Substitutions in a nanobody against NirD

The target is the nitrite reductase small subunit NirD from Gammaproteobacteria.

Target sequence: MSQLAYALENQPEIQQQPVLLCQQQDLVPYSGVAARFAEHAIALFYLPGKEVELYGVSHIDPASGAPVMAHGLLGESKGAFYIAAPLHKQQYQLSDGQCLSDSTLKLQVFNVQLQHGQVWLLPPME

Starting nanobody, numbered sequentially along the chain: QVQLQESGGGSVQAGGSLRLSCVASGSGFTVIAMDWYRQAPGKQRELVAGITNNGRIKYGDFVKGRFTISRDNAKNTVYLQMDSLKPEDTAVYYCAARVLTDDIRVEDYWGHGTQVTVSS

All structures and binding outcomes here are computed predictions, not experimental measurements.

1. Problem: Does T30Y, in the binder's CDR1, push predicted affinity up or down? Solution: Far down, so the starting sequence remains the working design. T30 hydrogen-bonds to target Q115, whereas the tyrosine variant cannot be placed reliably on the target. A small hydroxyl-bearing side chain may fit where a long aromatic one cannot, though no new contacts are available to confirm this.

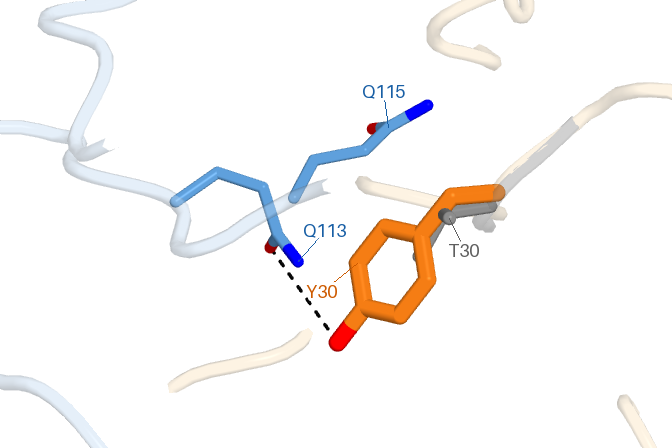
T30Y beside target Q113 and Q115, with the old side chain gray, the new one orange and target residues blue. Only one of the repeated predictions is pictured each time, with dashes for its possible hydrogen bonds; the text counts only contacts that most of the models share.

2. Problem: Rank D108K, in CDR3, against the working design: which is predicted to bind more strongly? Solution: The variant appears stronger and becomes the working design. Neither side chain holds a steady target contact here. Elsewhere, binder N54 gains a hydrogen bond to the backbone of target L54, and binder L100 gains packing against target W120 while losing its backbone bond to target Q115. The charge reversal may suit nearby acidic residues such as target E13.

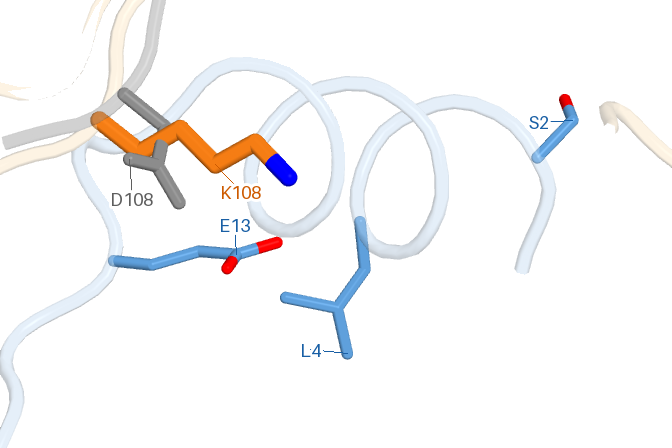
D108K with target S2, L4 and E13.

3. Problem: Do the CDR3 substitutions E107G and Y109W together disrupt the modelled association? Solution: Yes, it weakens, and both are dropped. Neither position engages the target consistently before or after. Binder D102 gains packing against target H116, while binder L100 loses target W120. These indirect shifts do not clearly explain the result or show which substitution is responsible.

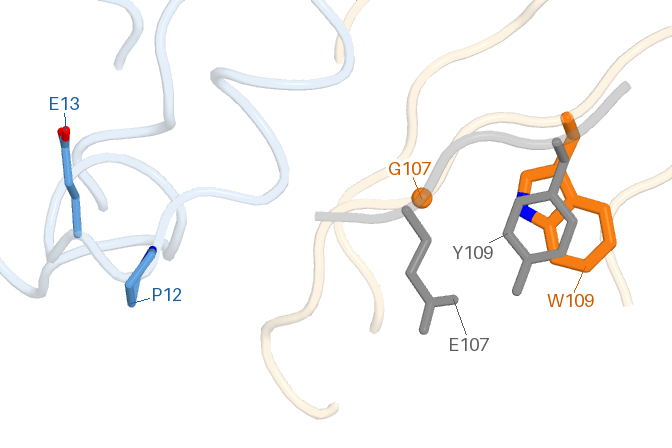
E107G and Y109W with target P12 and E13.

4. Problem: Would you expect R105K, in CDR3, to raise or lower affinity? Solution: Neither, it seems from the prediction, so the working design keeps R105. Neither residue has a lasting contact with the target, and both are long and positively charged, which may explain the tolerance. Binder I32 loses its contact with target M125 at no evident cost.

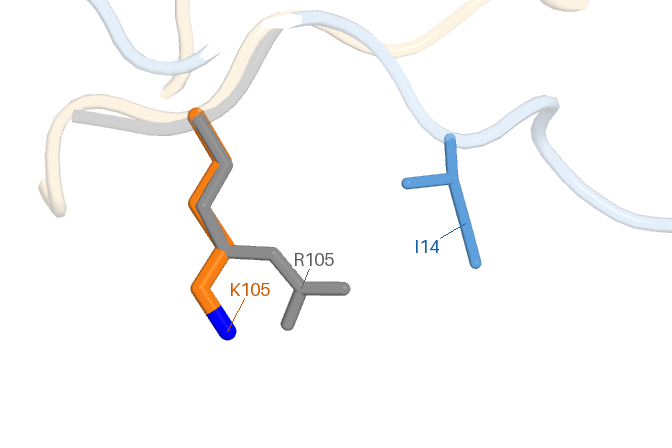
R105K with target I14.

5. Problem: Which is predicted to bind more strongly, the CDR3 variant R98Y or the working design? Solution: The working design, by a wide margin, and it is retained. R98 lies against target M125, but with tyrosine there is no dependable bound arrangement. A rigid, neutral ring probably cannot reproduce the reach, flexibility or charge of arginine.

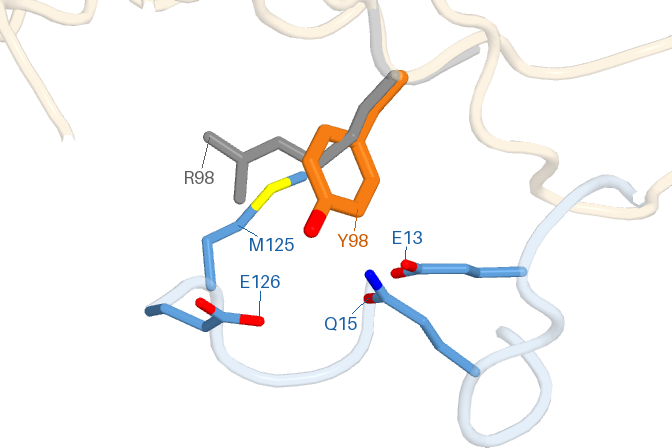
R98Y laid onto the earlier design's pose, with target E13, Q15, M125 and E126.

6. Problem: Does I32V, in CDR1, disrupt the predicted association? Solution: No, it promotes it, and V32 joins K108 in the working design. Valine rests against the same target residues as isoleucine: Q113, L122 and M125. The unchanged contacts do not explain the gain, although a branched hydrophobic side chain one carbon smaller may sit more comfortably on this patch.

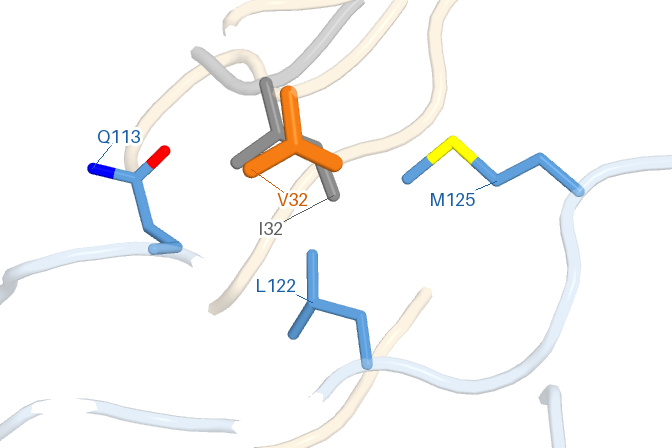
I32V with target Q113, L122 and M125.

7. Problem: Does N54H, in CDR2, move computed affinity up or down? Solution: Apparently in neither direction, so N54 stays. Histidine preserves asparagine's hydrogen bonds to the backbone of target L54 and V112 and adds packing against target V52 and Y55. Elsewhere, binder D102 bonds to target Q115 and binder V106 meets target L122, while binder L100 loses target W120. Keeping the backbone bonds may matter more than adding surface.

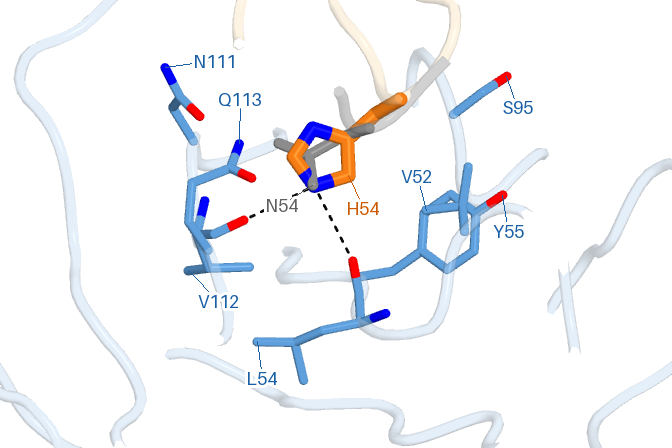
N54H with target V52, L54, Y55, S95, N111, V112 and Q113.

8. Problem: Rank the variant carrying K58R in CDR2 and R98Y in CDR3 against the working design. Solution: The working design is predicted to bind far more strongly and is kept. Its K58 contacts target E126 and its R98 contacts target M125, whereas the variant has no trustworthy placement. R98Y alone is enough for such a loss in variant 5, so this result says little about K58R.

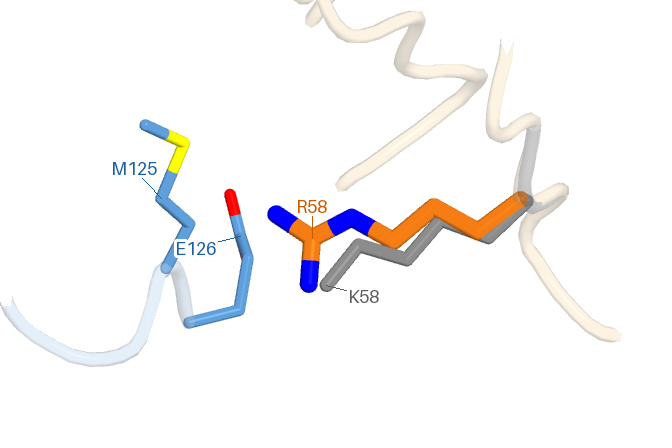
K58R laid onto the earlier design's pose, with target M125 and E126.

9. Problem: Do R105F and K108D, both in CDR3, disrupt the modelled association? Solution: Yes, severely, and neither is adopted. In the working design, R105 grazes target I14, and K108 now shares a backbone-to-backbone hydrogen bond with target E13. The variant's position on the target is uncertain. K108D undoes an earlier gain and may place like charges together near E13, but the phenylalanine could also contribute.

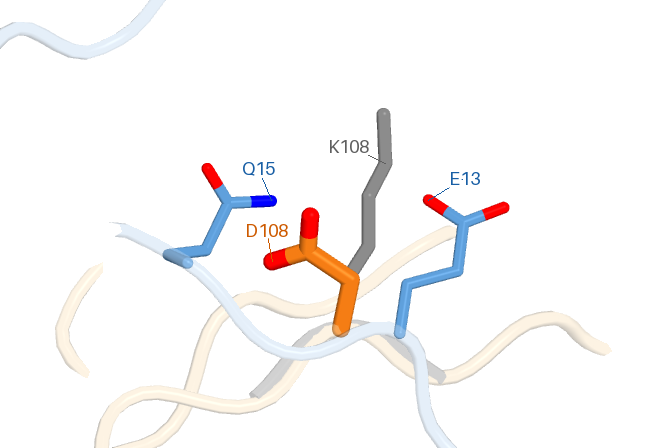
K108D laid onto the earlier design's pose, with target E13 and Q15.

10. Problem: Which way do the CDR3 substitutions D102G and E107R push predicted affinity? Solution: Down, so the working design stands. D102 hydrogen-bonds to and rests against target H116, while glycine only brushes target Q115. Binder position 107 contacts target P12 with either side chain. Binder V32 and L100 also lose target M125 and W120, respectively. Losing the H116 contacts is a plausible cause, though the substitutions are not tested separately.

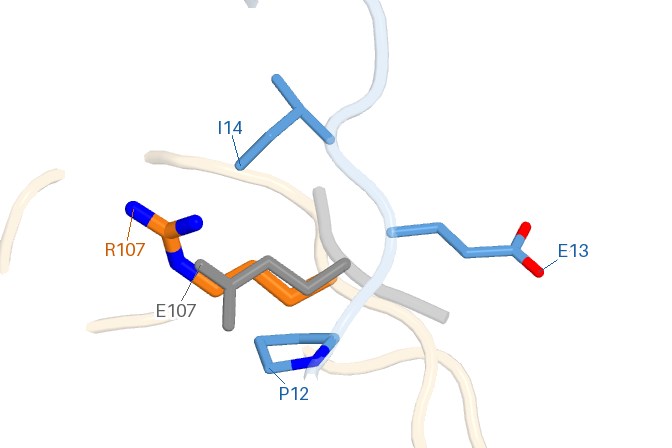
E107R with target P12, E13 and I14.

11. Problem: Compare R98E, in CDR3, with the working design: which should bind more strongly? Solution: The prediction heavily favors the working design, which keeps R98 and its contact with target M125. The glutamate variant yields no reliable complex. Its shorter, negative side chain may both lose packing and repel nearby target E126.

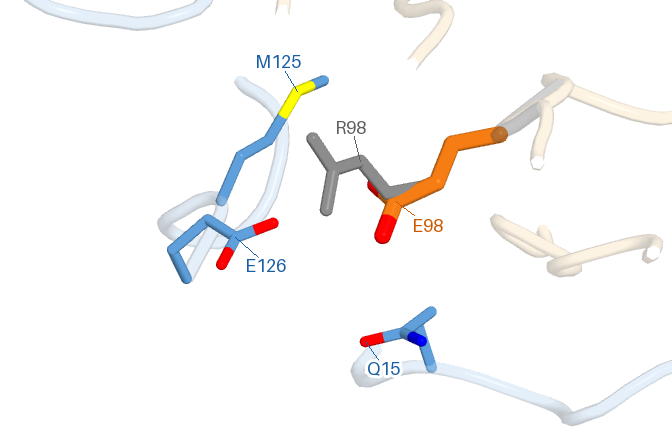
R98E laid onto the earlier design's pose, with target Q15, M125 and E126.

12. Problem: Does R98Y alone disrupt the predicted association now that the binder carries V32? Solution: Yes, greatly, and R98 stays. Arginine's contact with target M125 again gives way to a complex that cannot be modelled with confidence. Since both neutral tyrosine and acidic glutamate fare badly, repulsion cannot be the whole explanation. The position seems to need arginine's shape, its positive charge or both.

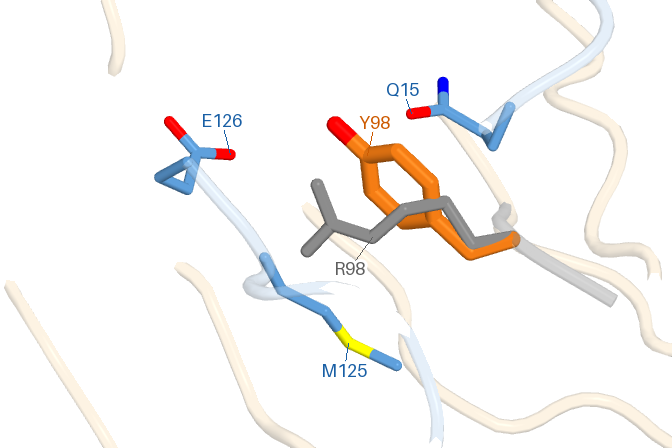
R98Y laid onto the earlier design's pose, with target Q15, M125 and E126.

13. Problem: Do V32I and A33V, neighbors in CDR1, send computed affinity up or down? Solution: Far down, and both are discarded. V32 touches target Q113, L122 and M125, but I32 here reaches only L122. A33 meets target M125, whereas V33 has no steady partner. Binder R98 gains a bond to the backbone of target P124, but binder N54 loses its bond to target V112 and binder L100 loses target W120. Two enlarged side chains may crowd the surface. V32I reverses an earlier gain, so A33V cannot take all the blame.

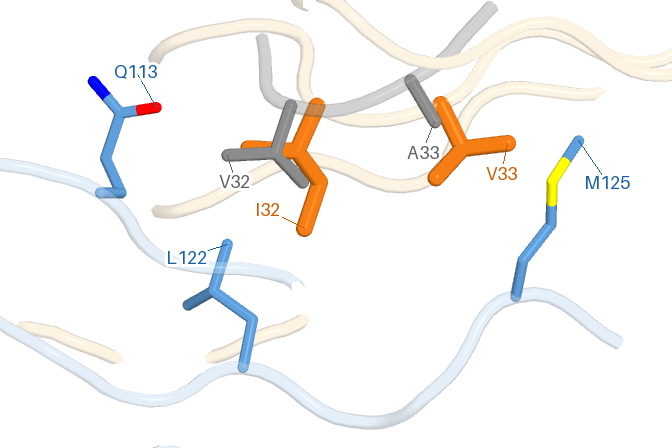
V32I and A33V with target Q113, L122 and M125.

14. Problem: Rank L100F, in CDR3, against the working design for predicted binding. Solution: The working design is stronger and keeps L100. Both side chains nestle against target P18, Q113, Q115, W120 and L122. With phenylalanine, however, binder N54 exchanges its bonds to the backbone of target L54 and V112 for packing against target V52, and binder R56 loses target V109. The larger ring may shift the binder enough to disturb CDR2.

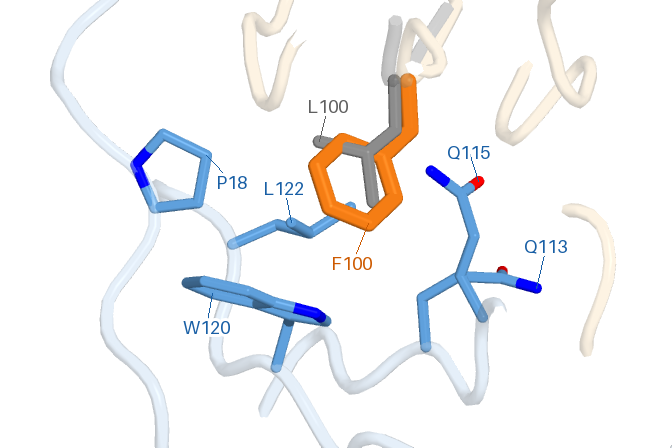
L100F with target P18, Q113, Q115, W120 and L122.

15. Problem: Do R56H and K58R, both in CDR2, disrupt the modelled association? Solution: No, they promote it, and both enter the working design. H56 keeps R56's contact with target V109 and adds target S95 and D96, while binder position 58 moves from target E126 to M125. Binder N53 and N54 gain hydrogen bonds to target N111, and binder R98 gains one to target Q15, although binder V32 loses target M125. A better-seated CDR2 may explain the gain, which belongs to the pair.

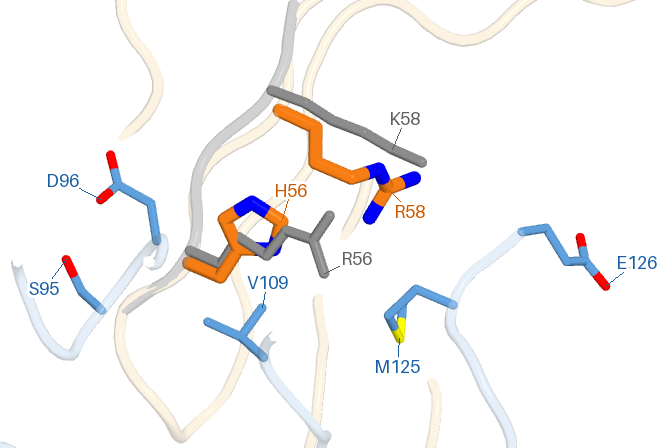
R56H and K58R with target S95, D96, V109, M125 and E126.

16. Problem: In your opinion, does N54D, in CDR2, raise or lower predicted affinity? Solution: It lowers it sharply, so N54 is retained. Asparagine bonds to target N111 and the backbone of target L54 and V112. Aspartate merely skims these and target V52, Y55 and F110, and binder N53 loses its bonds to target N111 and V112. Asparagine and the tolerated histidine can donate side-chain hydrogen bonds, while charged aspartate cannot, suggesting that the target backbone needs a donor here.

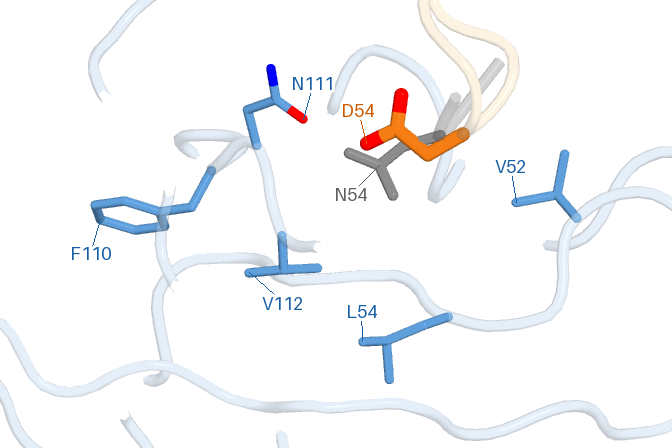
N54D with target V52, L54, F110, N111 and V112.

17. Problem: Which is predicted to bind more strongly, the working design or a variant with I104Y and Y109T in CDR3? Solution: The working design, by far, so it is unchanged. I104 lies against target P18 and W120. Y104 keeps W120 but leaves P18, contacting target Q115 and hydrogen-bonding to target H116 and Q118, while binder L100 picks up P18. Y109 rests on target P12, which T109 hardly reaches. The new polar bonds may not repay the altered packing, though either substitution could be responsible.

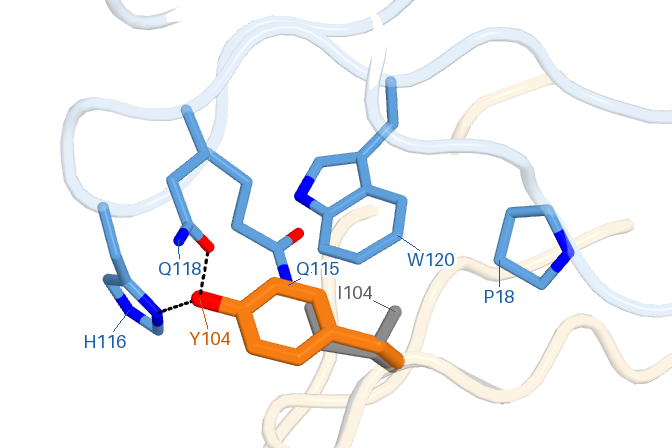
I104Y with target P18, Q115, H116, Q118 and W120.

18. Problem: Does G55Y, in CDR2, disrupt the predicted association? Solution: Yes, it weakens it, and G55 stays. Glycine lightly touches target V52 and S95, whereas tyrosine presses against target E51 and V52 and hydrogen-bonds to E51. The added contacts do not explain the loss. Glycine may allow a loop shape that is strained with a larger residue.

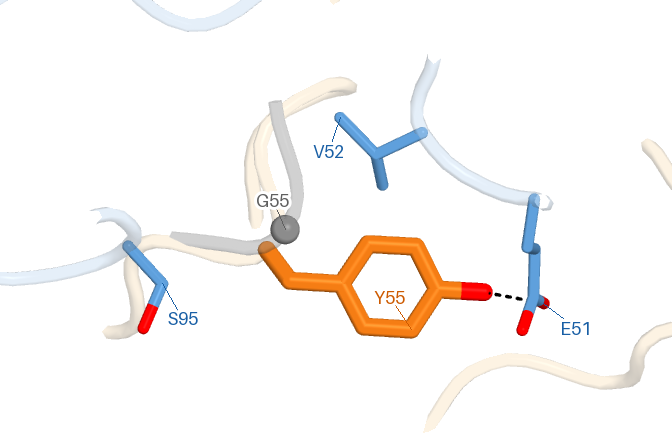
G55Y with target E51, V52 and S95.

The best design carries I32V, R56H, K58R and D108K. It is predicted to bind far better than the starting nanobody, with a confidently modelled interface.

Final sequence: QVQLQESGGGSVQAGGSLRLSCVASGSGFTVVAMDWYRQAPGKQRELVAGITNNGHIRYGDFVKGRFTISRDNAKNTVYLQMDSLKPEDTAVYYCAARVLTDDIRVEKYWGHGTQVTVSS

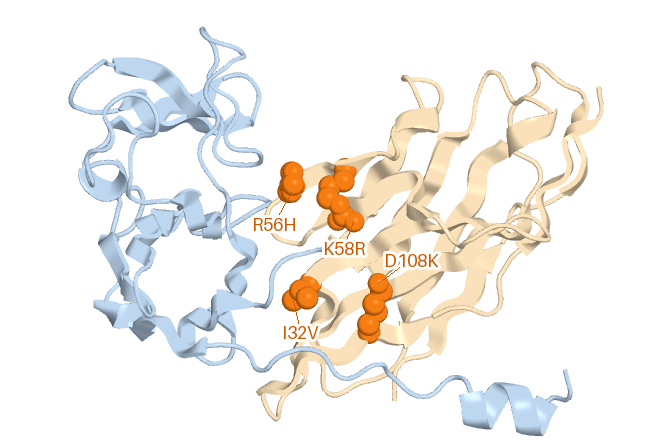
The whole final complex, with the target pale blue, the binder pale orange and side chains that differ from the start as orange spheres.

Against this target, the predictions favor modestly sized hydrophobic side chains on the surface formed by target P18, Q113, W120, L122 and M125. Binder V32, A33, L100 and I104 supply them. Beside these, the small polar binder T30 bonds to target Q115, and binder D102 lies against target H116.

In CDR2, the predictions favor a hydrogen-bond donor at binder position 54, working with binder N53 along target L54, N111 and V112. They also prefer the binder's glycine at 55 and its pairing of H56 with R58. In CDR3, they favor arginine at 98, which in the final model contacts target M125 and bonds to target Q15 and the backbone of target P123 and P124. Lysine is preferred to aspartate at binder position 108, where it ends up in a salt bridge with target E126. The binder stretch from V106 to W110 runs along target P12 to Q15, held partly by backbone hydrogen bonds.

The predictions argue against aromatic replacements at binder positions 30, 55, 98 and 100, acidic residues at 54, 98 and 108, and enlarging 32 and 33 together. Extra contacts alone do not ensure better predicted binding, and preserving the existing packing and backbone hydrogen bonds appears to matter more.